# Designing a minibinder for an aminomethyltransferase folate-binding domain-containing protein

The target is an aminomethyltransferase folate-binding domain-containing protein from unclassified Gammaproteobacteria.

Target sequence: MNIQELNYDAKDENSLCISVSGIDAAKFLQGQFSNDIDILTEKSYQNSSFSTNQGKVIAIFKIIKEKDSFVIVINKEISDYFIEKLSMYVLMSKVNIEVMRDIHVYGVIGEVANAFIKKNNLNLYSVMKNNDVCILNNSKDETKGLTVLSKLTGTTLQKTSHFNANHFLDIKKGMIRITMESKEKYIPQVLNLEDLNGISYKKGCYTGQEIVARTHYLGKIKKKLVLFSCSSINLKIEDKIFDEDKQVVGEILTSAFENDDSYLYFAVIKLDSVDRHLVSNNHRLNLITF

Starting binder: SSDRYDRTGPDAPINKLREIAEDARGEDNDDLEEIARHEKMIDDWEAFYKAKGPENATPEEMAAFFKGQGLDDEAVAYLVAELDRARQ

In silico complex, binder last:
Amino acid sequence: MNIQELNYDAKDENSLCISVSGIDAAKFLQGQFSNDIDILTEKSYQNSSFSTNQGKVIAIFKIIKEKDSFVIVINKEISDYFIEKLSMYVLMSKVNIEVMRDIHVYGVIGEVANAFIKKNNLNLYSVMKNNDVCILNNSKDETKGLTVLSKLTGTTLQKTSHFNANHFLDIKKGMIRITMESKEKYIPQVLNLEDLNGISYKKGCYTGQEIVARTHYLGKIKKKLVLFSCSSINLKIEDKIFDEDKQVVGEILTSAFENDDSYLYFAVIKLDSVDRHLVSNNHRLNLITF
Amino acid sequence: SSDRYDRTGPDAPINKLREIAEDARGEDNDDLEEIARHEKMIDDWEAFYKAKGPENATPEEMAAFFKGQGLDDEAVAYLVAELDRARQ
């Protein structure tokens, strides 16, 4: 593996790595997460989620298997709450949950990422590792990119910009970052977890599974996660979204992400409203496909 | 708020089905067609279960019933497993 071919973009200051270790770690996580830990290998990662008993998402994250542990890549803003809530289920299990303060998160996009993927024949969800670096293929369709977990400091890494490429890659996959304001509002299916391959319907029991399974097998969602571009930086989480008839059809779920002189926002809106003329705080919202 | 269901005894399977249908419907659902479909499924199941006898319905007979309701193979397998477990 030749990591010197990579030009890392800016550190993702809002991503955090959490280690889950101990002899009971796999069994414990299998009882809590929406995806199937038992099929995870050291050569792949999963998208997954942790929810309340009512299936309301607390956090969405990536999970990687190590030799003796699991590594969770998660939004820093929800990490303390996530650890608190997850720890409530440890009980008598031999499990240790701790923040990995020596691991930094970066992104690589564009032709450098594409060349690395081709040279190393990386499939979607592939993981490559050495002693210092863990590389995830975080590509979606034509948006080629890598998430890089590194013990190496910025002084030993090449940097090409201040752009938060890792966060951009998550956005392009339709992977929302949950915060204290957006937690415990929606079930995983509304938040795009199916398209992220973040839900197993074939595994045994886990926290919140009853609602998630019953919606899948017998129900349907009426709302979904969407991505908007907007000219305003000033939209706030929970700002209402209106259609042309001034009816509330959804809400903004994230703060602004700046991209090419516009701002990207995740929102949840009614399915039958996706193609309408939509506004929030008198600003036009333009649908972006993810 | 008064929709508590007895999880024990001979009505446990029909009460499990009611619980499942309510959860699948979701909060604040005003889709009248979906509500009617779920209510019909519950009514038809109760009639089937009453006529067959709770102890006499096999997993295979339950599966045939739900297939007759138009459910796909995965939904049928899920429901049969849940209802069979509820009567144990």
């Amino acid at each position: 593996m030749n990591i010197q071919e990579l030009n890392y973009d800016a550190k993702d200051e809002n991503s955090l790595c959490i280690s889950v270790s101990g002899i009971d770690a796999a069994k414990f996580l299998q009882g809590q997460f929406s995806n199937d830990i038992d099929i995870l290998t050291e050569k792949s990662y999963q998208n997954s989620s942790f929810s309340t008993n009512q299936g309301k998402v607390i956090a969405i994250f990536k999970i990687i298997k190590e030799k003796d542990s699991f590594v969770i890549v998660i939004n820093k803003e929800i990490s303390d709450y996530f650890i608190e809530k997850l720890s409530m289920y440890v009980l008598m299990s031999k499990v240790n949950i701790e923040v990995m303060r020596d691991i930094h998160v970066y992104g690589v996009i564009g032709e450098v990422a594409n060349a690395f993927i081709k040279k190393n024949n990386l499939n979607l969800y592939s993981v490559m590792k050495n002693n210092d670096v863990c590389i995830l293929n975080n590509s979606k369709d034509e948006t080629k990119g890598l998430t890089v977990l590194s013990k190496l400091t910025g002084t030993t890494l090449q940097k090409t910009s201040h752009f938060n490429a890792n966060h951009f890659l998550d956005i392009k996959k339709g992977m929302i970052r949950i915060t204290m304001e957006s937690k415990e509002k929606y079930i995983p299916q509304v938040l795009n977890l199916e398209d992220l391959n973040g839900i197993s319907y074939k595994k045994g029991c886990y926290t919140g599974q009853e609602i998630v399974a019953r919606t899948h097998y017998l129900g349907k969602i009426k709302k979904k996660l969407v991505l908007f571009s907007c000219s305003s930086i000033n939209l706030k989480i929970e700002d209402k979204i209106f259609d042309e008839d001034k009816q509330v059809v959804g809400e903004i779920l994230t703060s602004a992400f700046e991209n090419d002189d516009s701002y990207l926002y995740f929102a949840v809106i009614k399915l039958d409203s996706v193609d309408r003329h939509l506004v929030s705080n008198n600003h036009r919202l333009n649908l972006i496909t993810f | 708020s008064s929709d508590r269901y007895d999880r024990t005894g001979p009505d446990a399977p029909i009460n499990k089905l009611r619980e499942i249908a309510e959860d699948a419907r979701g909060e604040d659902n005003d889709d009248l067609e979906e509500i009617a479909r779920h209510e019909k499924m519950i009514d038809d199941w109760e009639a089937f279960y009453k006529a067959k006898g709770p102890e006499n319905a096999t997993p295979e007979e339950m599966a045939a019933f739900f297939k007759g309701q138009g459910l796909d193979d995965e939904a049928v397998a899920y429901l049969v497993a849940e209802l069979d477990r509820a009567r144990q």

Every structure and every effect on binding described here is predicted by computation, not measured.

## D31Y

Q: Asp31, in a binder loop, lies against the target's Lys222 and forms a salt bridge with it. What happens with tyrosine there?

A: Predicted affinity is much lower, and the candidate cannot be placed reliably on the target. Tyrosine is bulky and neutral, so losing the charge pair is a likely cause.

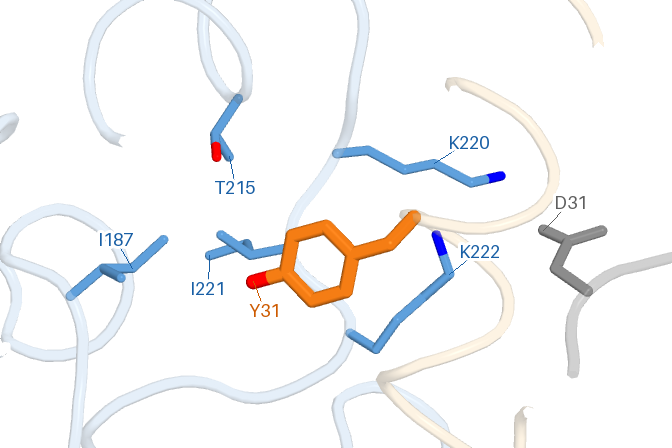
D31Y overlaid on the parent's pose near target Lys220 and Lys222, with the old side chain gray, the new one orange and the target blue. Throughout, dashed lines are the polar contacts of just the one model drawn; the description keeps to bonds found in a majority of the models.

## L79W

Q: Leu79, in the binder's fourth helix, rests against target Leu218. How does a larger hydrophobic residue fare?

A: The swap gives far lower predicted affinity and no dependable binding position. Tryptophan's rigid rings may not fit where leucine does.

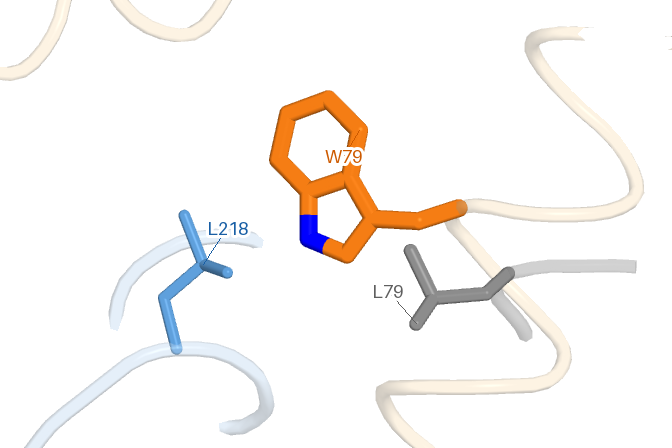
L79W beside target Leu218.

## D31N + Y78W

Q: Binder Asp31 pairs with target Lys222, while Tyr78 in helix 4 touches target Ala213, Arg214 and Tyr217, hydrogen-bonding to the arginine. What do two conservative swaps do?

A: Predicted affinity ends up much lower, with the complex uncertain. Asparagine keeps the shape but loses the charge, and tryptophan lacks the hydroxyl. Either could be responsible.

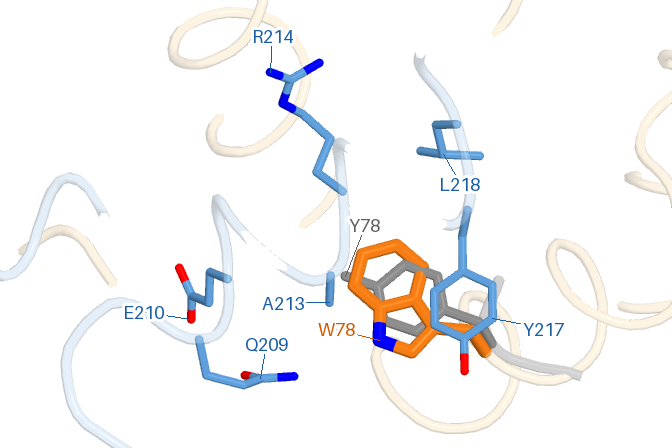
Y78W near target Ala213, Arg214 and Tyr217.

## E19D + R37E + E74K + E82Q

Q: Binder Glu19 and Glu82 form salt bridges with target Arg214, Arg37 grazes target Leu218, and Glu74 leans on target Tyr217. What follows from rearranging these charges?

A: Far lower predicted affinity, and no trustworthy placement. Shortening one partner of Arg214 and neutralizing another may matter, though both charge reversals are suspects too.

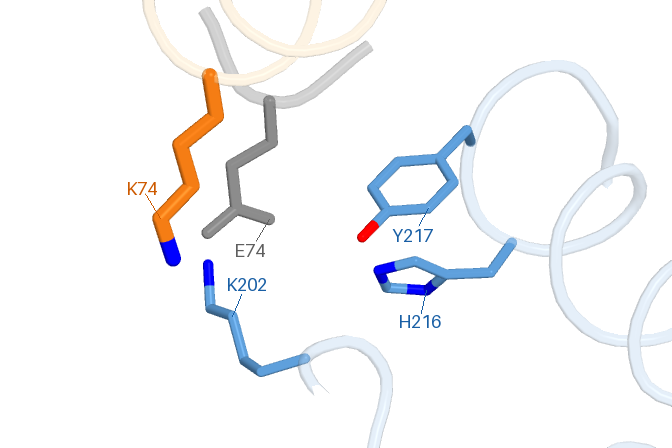
E74K overlaid on the parent's pose near target Lys202 and Tyr217.

## L79D

Q: What if binder Leu79, the neighbor of target Leu218, becomes small and charged?

A: Predicted affinity is much lower, and the binding position is unresolved. Aspartate is a poor partner for leucine. Together with the tryptophan result, this suggests that both size and hydrophobicity count here.

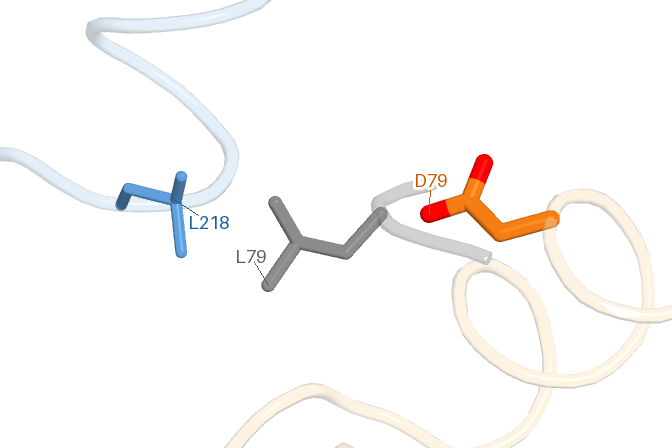
L79D overlaid on the parent's pose beside target Leu218.

## K50R

Q: Lys50, in the binder's second helix, makes no lasting contact with the target. Does arginine change anything?

A: Predicted affinity is much higher, and this candidate becomes the parent sequence. Arg50 also stays clear of the target, so the contacts do not explain the gain. An effect on the binder's own fold is possible.

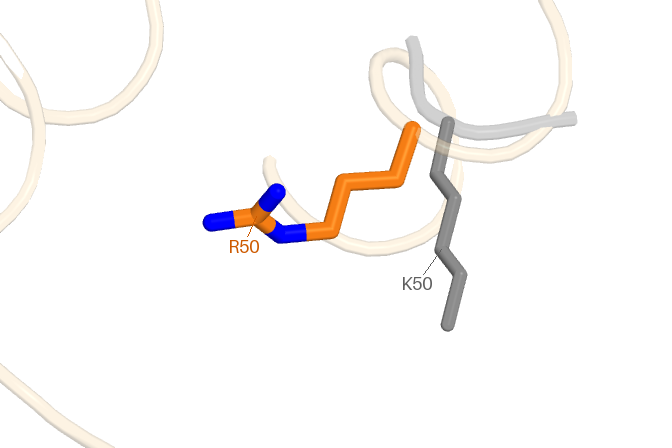
K50R, with no target residue close enough to draw.

## D23M + A24H + R37W + A75L

Q: In binder helix 1, Asp23 touches target Ile211 and pairs with Arg214, and Ala24 sits against target Arg214 and Leu218. Binder Ala75 meets target Tyr217, while Arg37 has no regular partner. What does enlarging all four do?

A: It leaves predicted affinity far lower and the placement unreliable. Crowding at the alanines and loss of the salt bridge are plausible but inseparable causes.

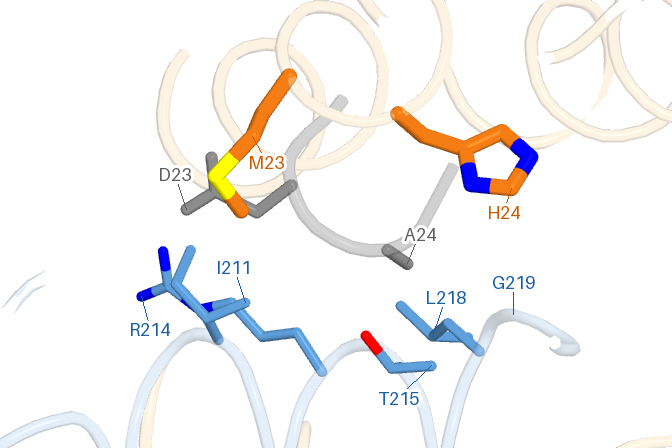
A24H and D23M overlaid on the parent's pose near target Ile211, Arg214 and Leu218.

## I20M + N29F + L71Y + E74N

Q: Binder Ile20 and Glu74 lie against target Arg214 and Tyr217, respectively. In the binder's loops, Asn29 brushes target Lys222 and Leu71 now holds no consistent contact. How does this combination compare?

A: Its predicted affinity is much lower. Met20 keeps Arg214 and joins Tyr71 in reaching Leu218, but Phe29 finds no partner and Asn74 only skims Tyr217. The added hydrophobic contact apparently cannot offset costs elsewhere.

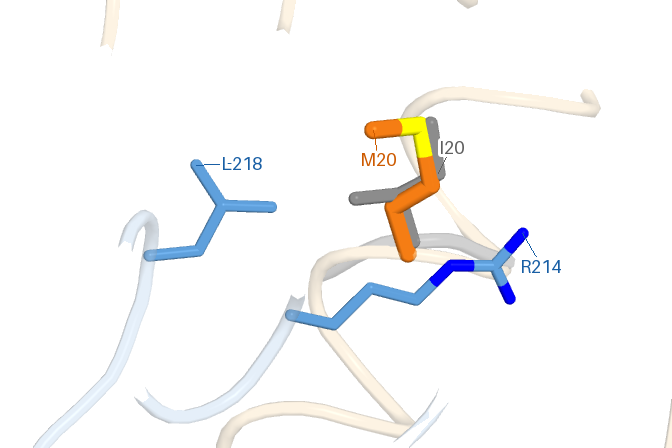
I20M beside target Arg214 and Leu218.

## A24Y + E27K + A75F + Y78D

Q: Binder Ala24 meets target Arg214 and Leu218, and Glu27 lightly touches target Lys56. Binder Ala75 and Tyr78 share target Tyr217, with Tyr78 also covering Ala213 and Arg214. What comes of redistributing rings and charges?

A: Predicted affinity is far lower, with no credible arrangement of the pair. The new rings may clash, lysine may repel Lys56, and aspartate offers little of tyrosine's surface.

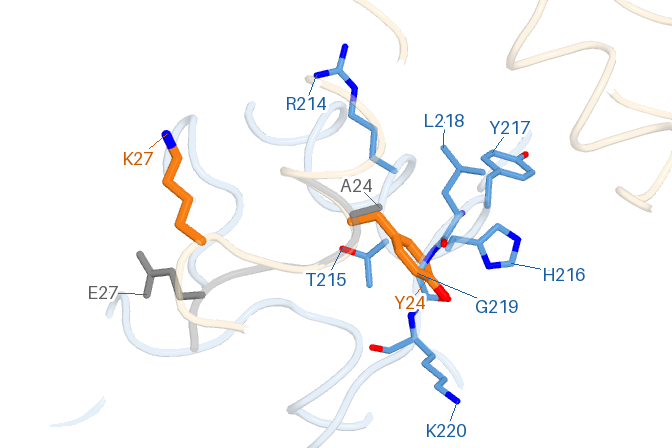
A24Y and E27K overlaid on the parent's pose near target Arg214, Tyr217 and Leu218.

## N29P

Q: The binder's loop residue Asn29 makes only glancing contact with target Lys222. What does proline do there?

A: Predicted affinity comes out much lower. The binder shifts, and Pro29 has no persistent contact. Binder Asp31 no longer nestles against target Lys222, His38 loses its hydrogen bond to the target's Leu218 backbone, and Tyr78 leaves target Ala213. Binder Asp23 also approaches the like-charged target Glu210. Proline restricts the backbone, which probably reshapes the loop and displaces its neighbors.

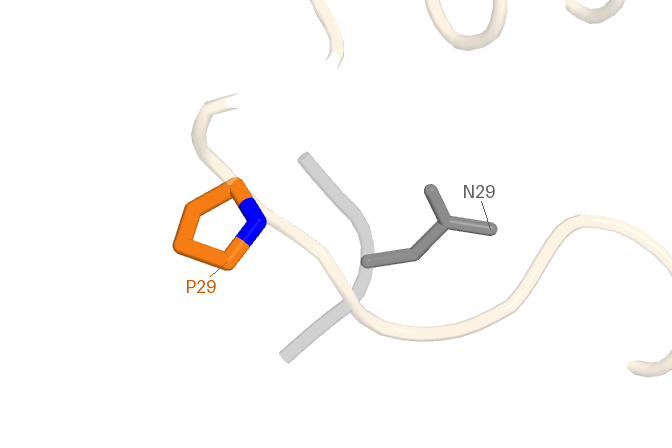
N29P with the old binder overlaid on the new pose, and no target residue close enough to draw.

## D31W + Y78V

Q: Binder Asp31 now bridges target Lys220 and Lys222, and Tyr78 spans target Ala213, Arg214 and Tyr217. How do hydrophobic replacements perform?

A: They give far lower predicted affinity and no reliable complex. Tryptophan cannot pair with lysine as an acid does, and valine lacks tyrosine's reach, so both may contribute.

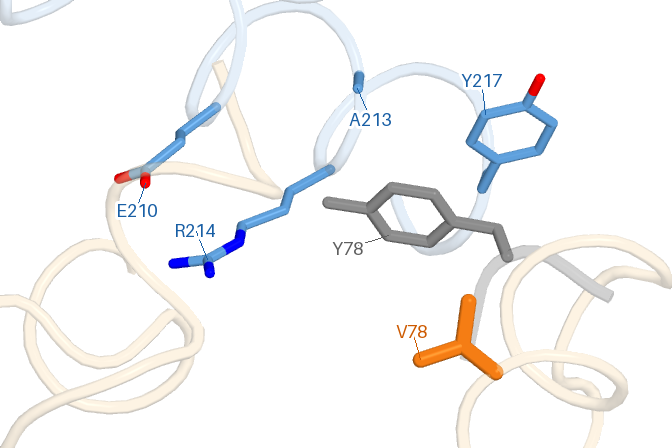
Y78V overlaid on the parent's pose near target Ala213, Arg214 and Tyr217.

## R37A + V76A

Q: Neither Arg37 in binder helix 2 nor Val76 in helix 4 consistently touches the target. What happens when both shrink?

A: Predicted affinity is higher, and both swaps enter the parent sequence. Neither alanine engages the target, but binder His38 and Met41 settle against target Leu218 as Leu79 loses touch with it. The smaller side chains may let the helices repack.

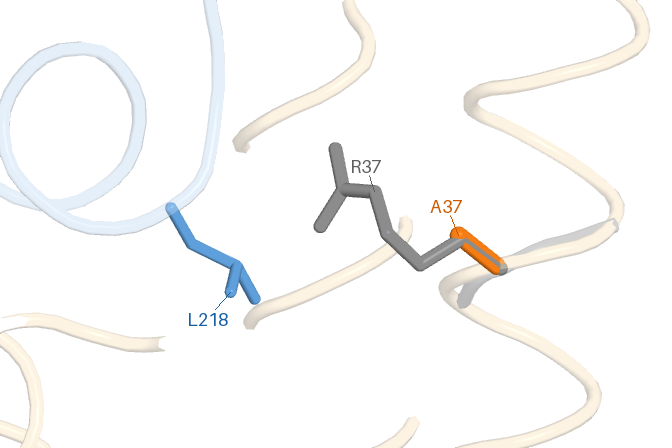
R37A near target Leu218.

## I20L + N29H

Q: Binder Ile20 rests on target Arg214, and Asn29 just reaches target Lys222. What is the effect of leucine and histidine?

A: Predicted affinity is much lower, and the binder's position becomes uncertain. Leucine's different branching or a disturbed loop could be to blame, but no new contacts can be read to tell which.

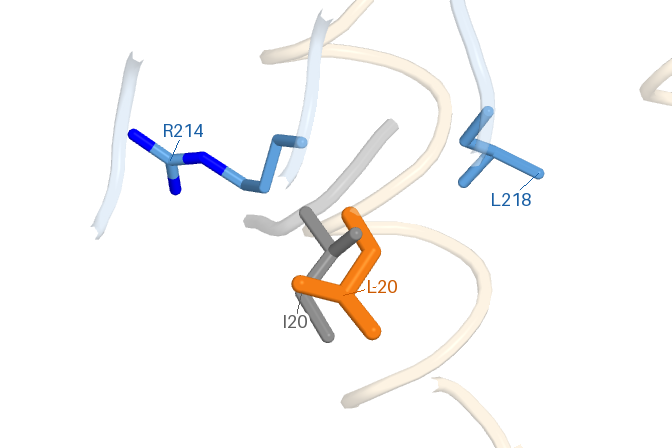
I20L beside target Arg214 and Leu218.

## R7Q + K16L + I20M + W45F

Q: Binder Lys16 sits near the similarly charged target Arg214, which Ile20 touches. Binder Arg7 and Trp45 have no stable target partners. How do these swaps fare together?

A: Predicted affinity is higher, so all four join the parent sequence. Leu16 grazes Arg214, Met20 contacts both Arg214 and Leu218, and Gln7 and Phe45 remain unengaged. Binder Leu79 regains Leu218 while His38 and Met41 stop packing there, and Glu19 is no longer close to target Glu210.

Less charge repulsion and methionine's reach may both help. No single swap earns the credit, especially as I20M also appears in an earlier candidate with much lower predicted affinity.

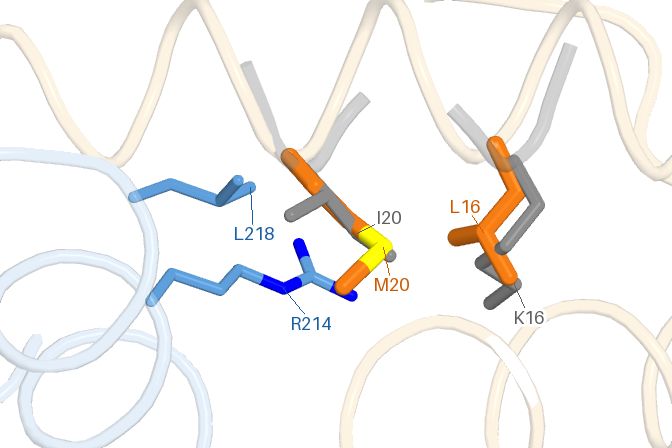
I20M and K16L near target Arg214 and Leu218.

## E74L

Q: Binder Glu74 now forms a salt bridge with target Lys202. What does leucine do in its place?

A: Predicted affinity is lower. Leu74 only brushes target Tyr217, which seems a poor exchange for the charge pair.

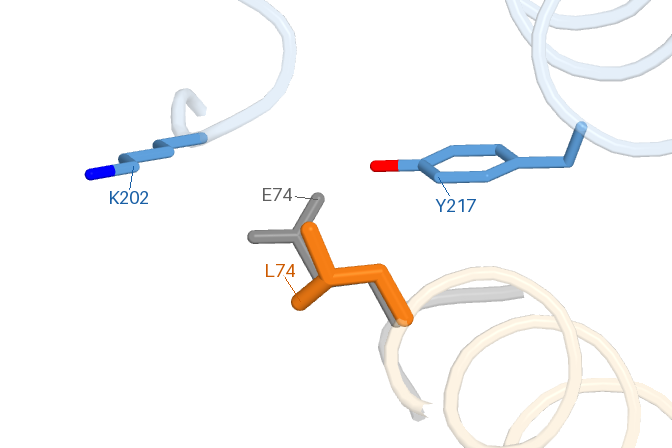
E74L near target Lys202 and Tyr217.

## A24I + L71I + A75V + Y78R

Q: Binder Ala24 adjoins target Arg214 and Leu218, and Leu71 skims the latter. Binder Ala75 and Tyr78 meet target Tyr217, with Tyr78 also touching Ala213. What do three branched residues and an arginine bring?

A: Much lower predicted affinity, with no convincing placement. Branching may crowd the alanine sites or strain their helices, and arginine adds positive charge near target Arg214.

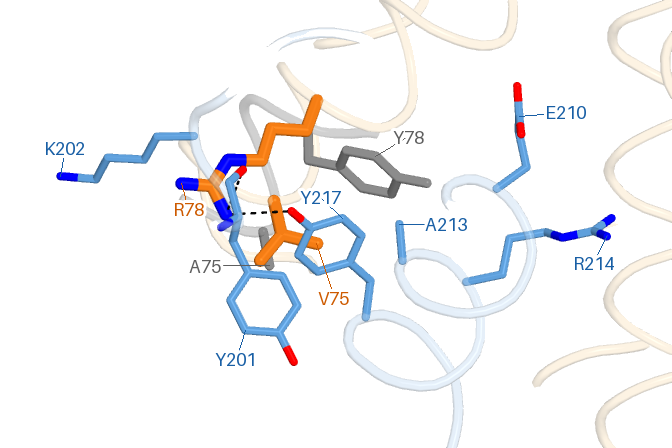
Y78R and A75V overlaid on the parent's pose near target Ala213, Arg214 and Tyr217.

## What this target wants from a binder

The best design carries R7Q + K16L + I20M + R37A + W45F + K50R + V76A. Its predicted affinity is far higher than the starting binder's, and its interface is modelled with confidence.

Final binder: SSDRYDQTGPDAPINLLREMAEDARGEDNDDLEEIAAHEKMIDDFEAFYRAKGPENATPEEMAAFFKGQGLDDEAAAYLVAELDRARQ

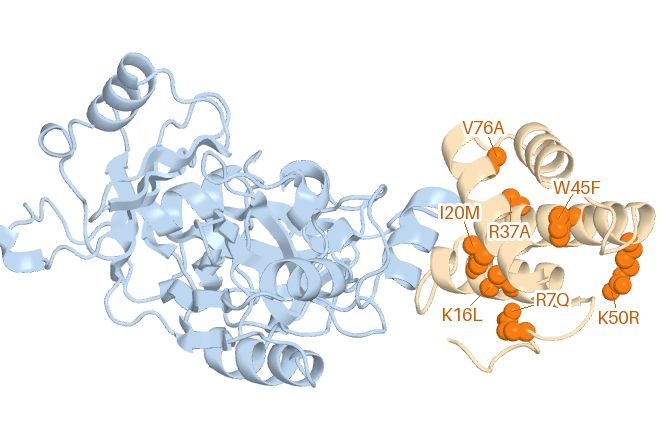
The final complex, with the target pale blue, the binder pale orange and side chains that differ from the start as orange spheres.

The predictions favor acidic residues facing the target's positive charges. Binder Glu19 and Asp23 pair with target Arg214, Glu27 with Lys56, Asp31 with Lys220, Glu34 with Lys222, and Glu74 with Lys202. Single swaps support the acids at 31 and 74 most directly.

They also favor closely fitted packing against the target helix bearing Tyr217 and Leu218. Binder Met20, Ala24 and Leu79 surround Leu218, whose backbone hydrogen-bonds to binder His38, while Ala75 and Tyr78 cover Tyr217. Position 79 appears to need a medium-sized hydrophobic side chain. Small residues at 24 and 75 and tyrosine at 78 look preferable, although these are only ever changed in combinations.

The predictions argue against removing the interface acids, putting tryptophan or aspartate at 79, or placing proline at 29. They favor arginine over lysine at 50, a reminder that positions away from the interface can matter.